Side-chain replacements in a minibinder against acylphosphatase

The target was an acylphosphatase from unclassified Rickettsiales.

Target sequence: MIRKRRNLKCTIFGKVQGVGFRAWVRKNAIKKNIYGWVMNNENGTVELEANGNDYELEGFLDDLKKGSFFSTVKKVEYKYIKFRKLDNFKIVTN

Starting binder sequence: DATLKRIHEFLVFYFQDVGGLTEEEAERRAEGIMRVLERIVESGEKTPEELFEELLAIAEALN

The predicted pose of the binder on its target:
Amino acid sequence: MIRKRRNLKCTIFGKVQGVGFRAWVRKNAIKKNIYGWVMNNENGTVELEANGNDYELEGFLDDLKKGSFFSTVKKVEYKYIKFRKLDNFKIVTN
Amino acid sequence: DATLKRIHEFLVFYFQDVGGLTEEEAERRAEGIMRVLERIVESGEKTPEELFEELLAIAEALN
Repeated sequence: MIRKRRNLKCTIFGKVQGVGFRAWVRKNAIKKNIYGWVMNNENGTVELEANGNDYELEGFLDDLKKGSFFSTVKKVEYKYIKFRKLDNFKIVTN
Repeated sequence: DATLKRIHEFLVFYFQDVGGLTEEEAERRAEGIMRVLERIVESGEKTPEELFEELLAIAEALN
């Protein structure tokens, strides 16, 4: 049974830049069949958009809230946004 | 050793994220560094935990 896919926009606060976090996010997204992108914001947060079904996105959000062992995630702000197709999960540089 | 495995994993992600390397390139770079770190631990000069703390401090200082 094919589940409906949705889009999620997240902003992640904490010690999340310069410590390998975006690569960790990408690896986790790929494992969960999540499409989208992740990037560093100038204000020190990490921003991402993710496309997946409800189960994939729920698991992905849980991963983000825990963070990698080499990062500190203090807060994950997220919202569901209008569906759009996204490419294979990638790191976006400014 | 569990901490050495964590150091290896950190380096692979760090080189991809900060260094812009492919996963394959990051693995090769990390393996080279791990050989040096393992010798330091075997010599008793530093523990894996001390090495990890130093690596994280360096990464933070550089970024």

All structures and changes in binding described here were predicted by computation, not observed in experiments.

1. The first design carried Asp1Asn, at a terminal loop residue with no lasting target contact. Relative to the parent sequence (the best design so far, here the starting one), the replacement left the predicted association essentially unaltered and was not retained. Asn1 also stayed clear of the target, and although binder Phe10 lost its contact with target Phe69, the charge at position 1 appeared to matter little.

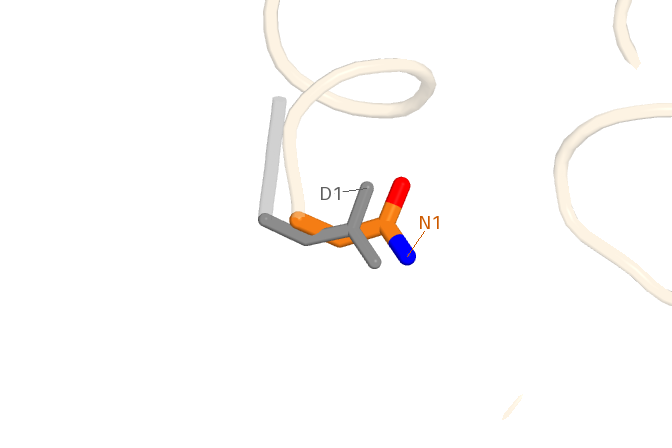
Asp1Asn, with the old side chain in gray and the new in orange; target residues, blue in close-ups, were too distant to be drawn. These views use one predicted model apiece and draw its polar contacts as dashes; the text follows the consensus of the predictions, so the two can differ.

2. Glu9Lys reversed the charge of a helix 1 residue that lay against target Phe69. Next to the parent sequence, the variant was predicted to bind far worse, and it was discarded. No reliable bound arrangement emerged. Glu9 may have steadied its helix by pairing with binder Lys5 and Arg6, a turn away, which a lysine would instead repel.

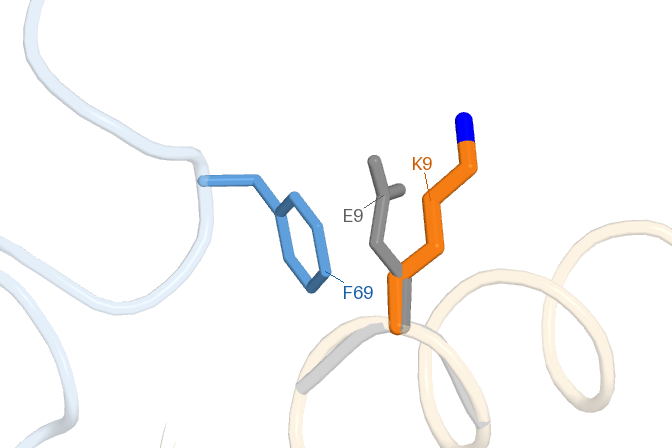
Glu9Lys, laid onto the parent's pose, with target Phe69.

3. Gly32Ala altered a helix 2 residue without persistent target contact, while Glu60Arg replaced a helix 3 residue salt-bridged to target Lys15. The design was expected to bind far more tightly than the parent sequence and took its place. The contacts did not explain this: Arg60 stood near the like charge of target Lys15, and binder Asp17 lost a backbone hydrogen bond to target Arg22. Alanine may have stabilized the helix better than glycine, but neither replacement was tested alone.

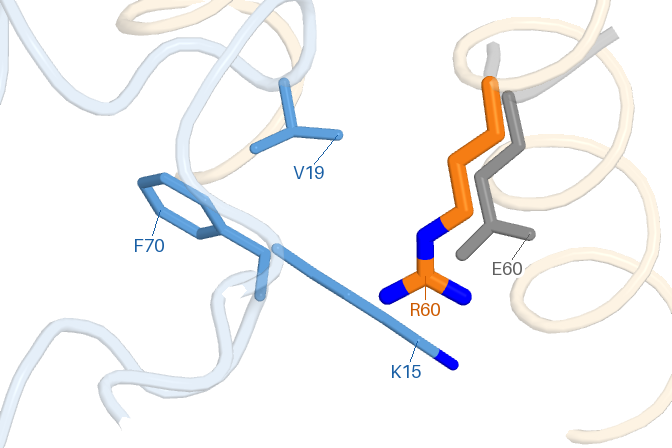
Glu60Arg with target Lys15, Val19 and Phe70.

4. Gln16Ile and Asp17Thr changed neighbors in helix 1. Gln16 had rested on target Ala23, while Asp17 had hydrogen-bonded to the backbone of target Gly20, Phe21 and Arg22 and formed a salt bridge with that arginine. With both included, the binder was predicted to fall far short of the parent sequence, which was kept. The complex could not be modelled with confidence. Threonine probably could not stand in for a carboxylate that engaged both backbone and a positive charge, although Ile16 may have contributed.

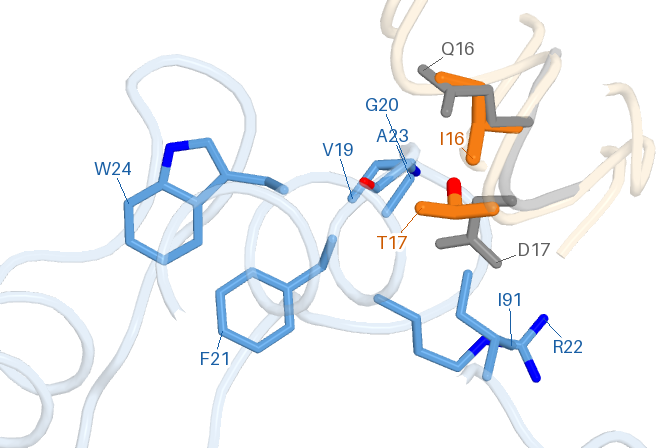
Asp17Thr and Gln16Ile, laid onto the parent's pose, with target Gly20, Phe21, Arg22 and Ala23.

5. Tyr14Met, Asp17Gln and Val18His replaced the same aspartate and two nearby helix 1 residues, Tyr14 on target Val19 and Val18 on target Gly18. The prediction was for greatly weakened binding relative to the parent sequence, and the design was dropped. Its position on the target was uncertain. Glutamine can form hydrogen bonds but is longer than aspartate and uncharged, a plausible mismatch that could not be separated from the other two changes.

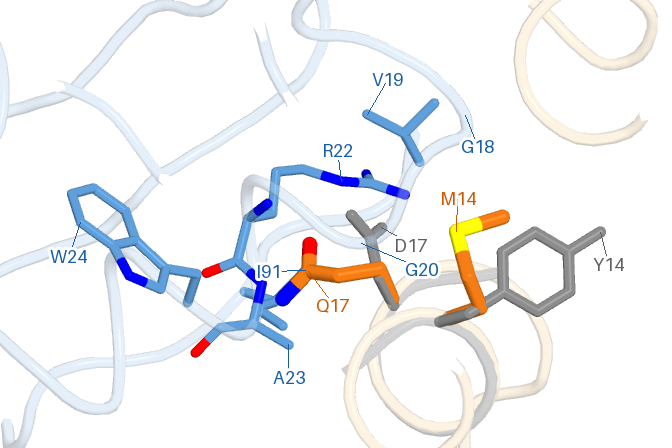
Asp17Gln and Tyr14Met, laid onto the parent's pose, with target Gly18, Val19, Gly20 and Arg22.

6. Phe13Asp, Gln16Met and Leu56Phe came together. From helix 1, Phe13 had nestled among target Gly20, Ala23, Trp24, Lys27 and Phe70, and Gln16 had met target Ala23; Leu56 in helix 3 had only grazed target Phe70. Relative to the parent sequence, the replacements sharply weakened the computed association and were rejected. No dependable complex resulted. A small, charged side chain in the largely nonpolar site of Phe13 was the likeliest cause, though it was not isolated.

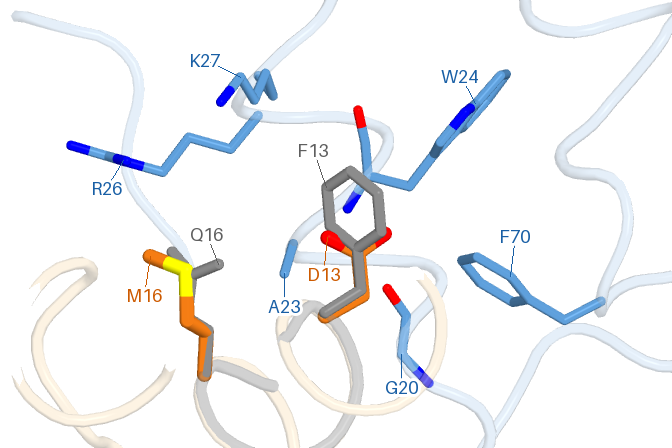
Phe13Asp and Gln16Met, laid onto the parent's pose, with target Gly20, Ala23, Trp24, Lys27 and Phe70.

7. Leu37Val shortened a helix 2 side chain that had no regular contact with the target. Next to the parent sequence, the variant was predicted to bind better, and it became the new parent. Val37 did not engage the target either, so the contacts offered no explanation. Altered packing between the binder's own helices was one possibility.

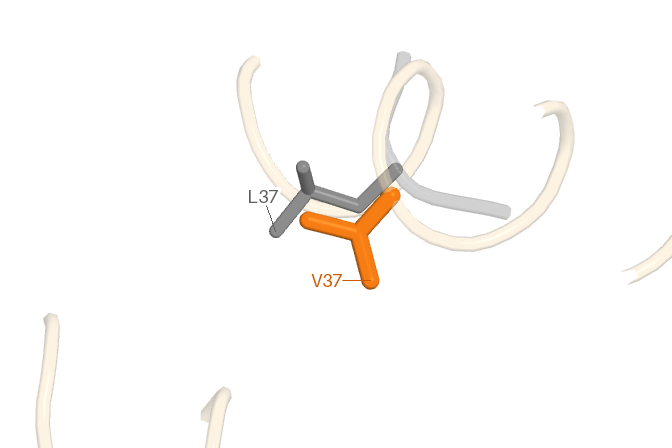
Leu37Val, with no target residue near enough to be drawn.

8. Arg6Leu, Phe10Val and Phe52Ile changed three residues that converged on target Phe69 from helices 1 and 3; Phe10 had also reached target Val19 and Phe70. The design was expected to bind far less tightly than the parent sequence and was set aside. It could not be placed reliably on the target. Together, the shorter aliphatic side chains probably covered the target's two loop phenylalanines less well.

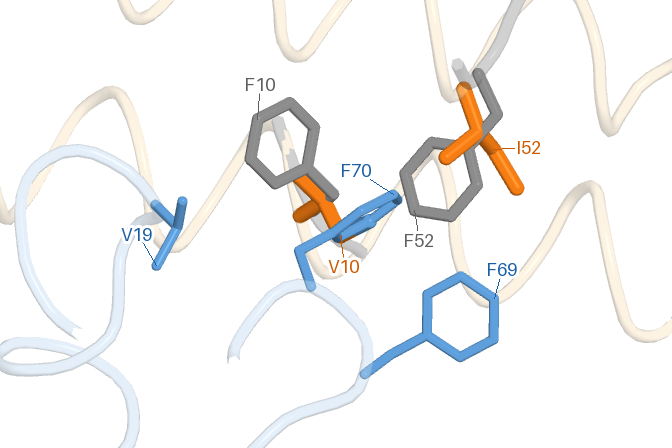
Phe10Val and Phe52Ile with target Val19, Phe69 and Phe70.

9. Glu23Asp removed one methylene group from a helix 2 residue salt-bridged to target Lys27. With this replacement included, the binder was predicted to track the parent sequence closely, and the parent stood. Asp23 gave up the bridge and only brushed target Arg26, while binder Asp17 traded a hydrogen bond to the backbone of target Gly20 for one to target Ala23. The bridge apparently added little, as is common for ion pairs exposed to water.

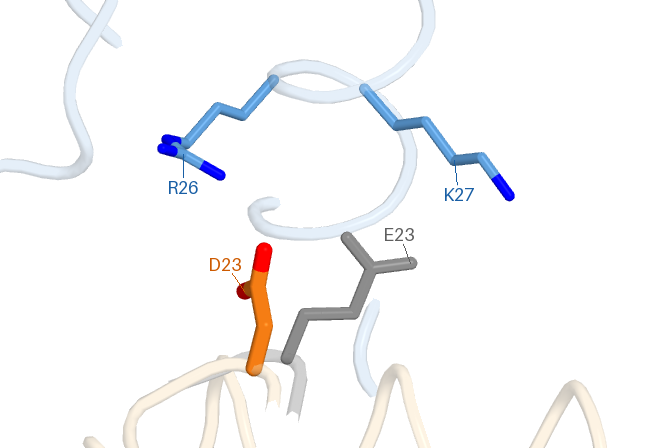
Glu23Asp with target Arg26 and Lys27.

10. Phe10Glu and Phe13Leu replaced two rings on helix 1, the first against target Val19, Phe69 and Phe70, the second in the site around target Trp24. The computed verdict was much weaker binding than that of the parent sequence, and neither was kept. No trustworthy binding mode was found. Glutamate would be costly to bury among nonpolar groups, and leucine lacks the broad face of a ring, so either could have been responsible.

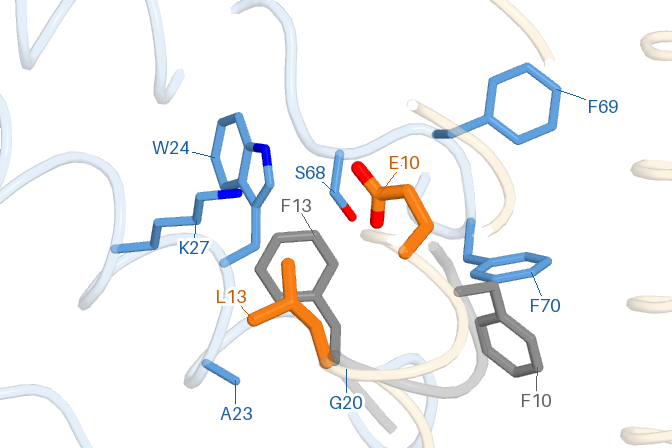
Phe13Leu and Phe10Glu with target Ala23, Trp24, Lys27, Phe69 and Phe70.

11. Glu23Tyr and Phe52Leu altered the helix 2 partner of target Lys27 and a helix 3 ring resting on target Phe69. Relative to the parent sequence, the pair greatly weakened the predicted association and was discarded. Tyr23 found no stable partner, and Leu52 only skimmed target Phe69 and Phe70. Binder Glu9 shifted from target Phe69 to Phe70, while binder Phe10 and Tyr14 lost contact with target Phe69 and Val19, respectively. Since the salt bridge had seemed dispensable in design 9, loss of the ring was the likelier cause, though harm from the tyrosine was not excluded.

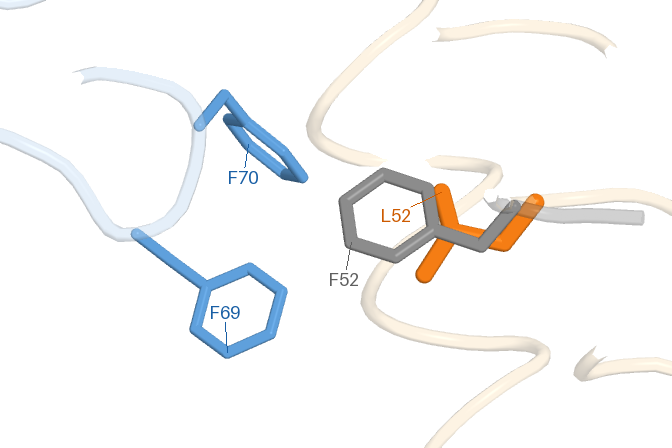
Phe52Leu with target Phe69 and Phe70.

12. Phe10Glu and Phe13Leu, at the two rings that shared target Phe70, recurred with Tyr14Leu, whose original side chain had covered target Gly18 and Val19. Next to the parent sequence, this variant was modelled as binding far worse and was not retained. Its bound geometry was unresolved. As in design 10, aliphatic and acidic groups seemed poor substitutes for the aromatic face of helix 1.

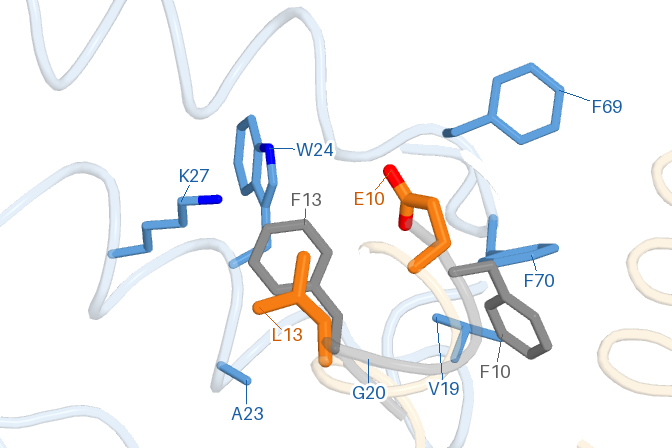
Phe13Leu and Phe10Glu with target Val19, Gly20, Trp24, Phe69 and Phe70.

13. Glu9Leu changed a helix 1 neighbor of target Phe69, and Ala59Leu enlarged a helix 3 residue that lightly touched target Gly18. The design was expected to bind less tightly than the parent sequence, which remained in place. Leu9 still lay on target Phe69, Leu59 made no lasting contact, and binder Arg60 gained a hydrogen bond to the backbone of target Phe70. These contacts did not clearly explain the decline; lost charge pairing within helix 1 or added bulk at position 59 may have contributed.

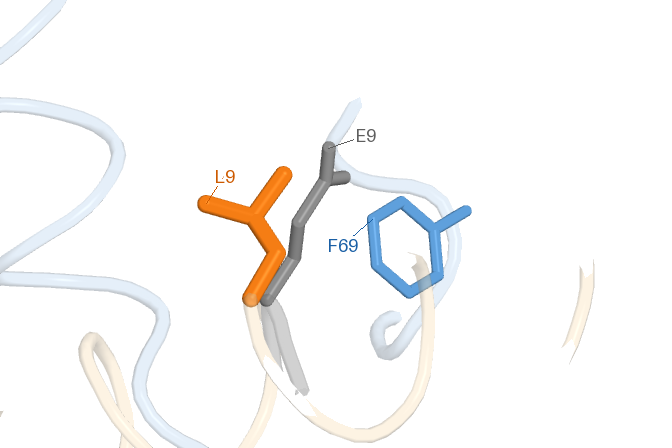
Glu9Leu with target Phe69.

14. Asp17Leu and Ala59His replaced the carboxylate held by target Gly20, Phe21 and Arg22 and the alanine at the edge of target Gly18. With both present, the binder was predicted to underperform the parent sequence by a wide margin and was rejected. No well-defined complex was obtained. Leucine resembles aspartate in shape, but its side chain forms neither hydrogen bonds nor salt bridges, which probably mattered, although the histidine's share was unknown.

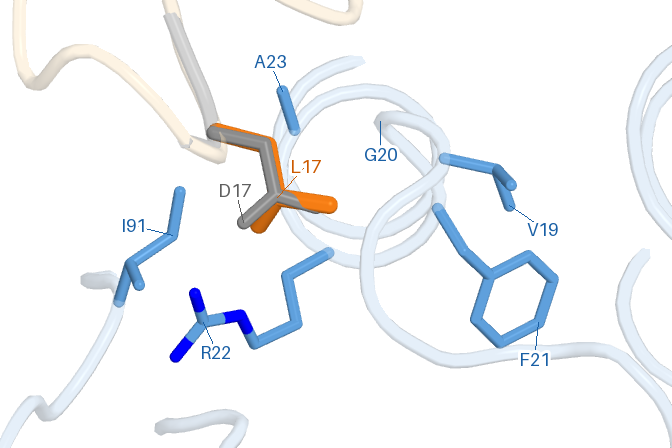
Asp17Leu, laid onto the parent's pose, with target Gly20, Phe21, Arg22 and Ala23.

15. Val18Lys put a long, charged side chain where helix 1 had leaned on target Gly18. The prediction was for weakened binding relative to the parent sequence, and valine stayed. Lys18 held no consistent target contact, and binder Asp17 lost its hydrogen bond to the backbone of target Gly20. A compact nonpolar group probably sat better against the glycine than a flexible one drawn toward water.

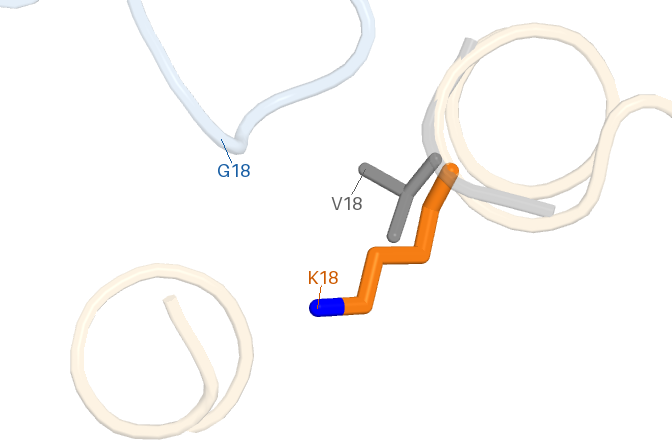
Val18Lys with target Gly18.

16. Ala2Ile and Leu21Ile, at loop positions without regular target contact, were combined with Glu23Asp at the salt bridge to target Lys27. Relative to the parent sequence, the replacements strengthened the predicted association, and all were kept. Ile2 just reached target Phe69, Asp23 grazed target Arg26, and Ile21 remained unengaged. Binder Phe52 and Leu56 gained packing against target Phe70 and Val19, respectively, while binder Val18 lost its contact with target Gly18. Because Glu23Asp alone had been about neutral, one or both isoleucines may have helped to seat helix 3.

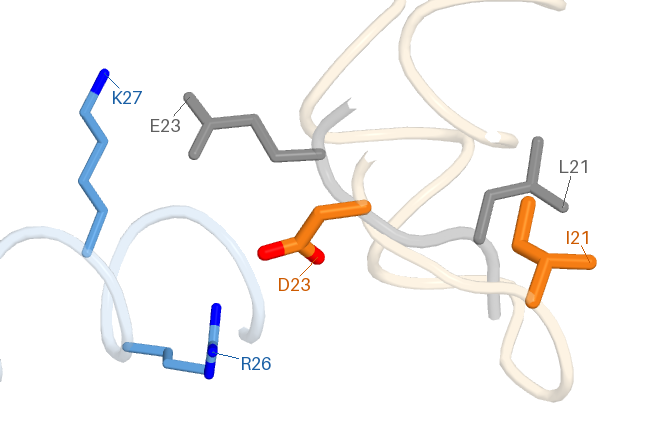
Glu23Asp and Leu21Ile with target Arg26 and Lys27.

Design 16 was the best overall, with a confidently modelled interface and far better predicted binding than the starting binder. It carried Ala2Ile, Leu21Ile, Glu23Asp, Gly32Ala, Leu37Val and Glu60Arg.

Final binder sequence: DITLKRIHEFLVFYFQDVGGITDEEAERRAEAIMRVVERIVESGEKTPEELFEELLAIARALN

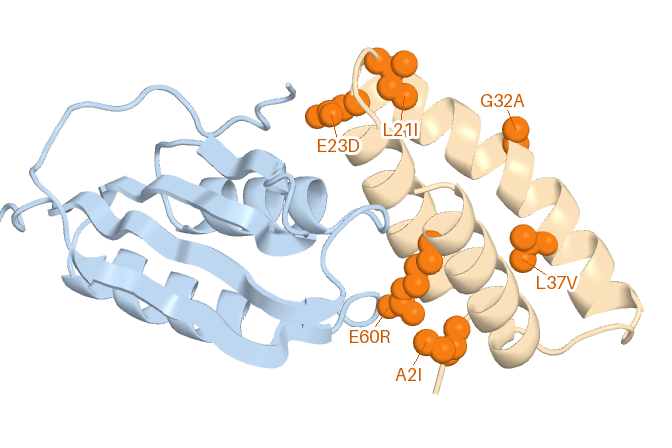
The whole final complex, with the target in pale blue, the binder in pale orange and side chains that differed from the start as orange spheres.

The predictions favored a binder that presented an aromatic surface beside a short acidic side chain. Binder Phe10 and Phe52 covered target Phe69 and Phe70, binder Phe13 occupied the site around target Trp24, and binder Tyr14 lay over target Gly18 and Val19. Binder Asp17 engaged the target backbone from Phe21 to Ala23 and the charge of target Arg22. Binder Arg6 and Glu9 added packing on target Phe69, as binder Leu56 and Arg60 did on target Val19.

Designs that replaced any of the four rings or Asp17 were strongly disfavored, although each carried more than one change. Lysine was disfavored on its own at binder position 9 or 18, whereas the salt bridges to target Lys15 and Lys27 appeared expendable. The predicted gains came from preserving the aromatic and acidic center while varying residues at its edge or away from the interface.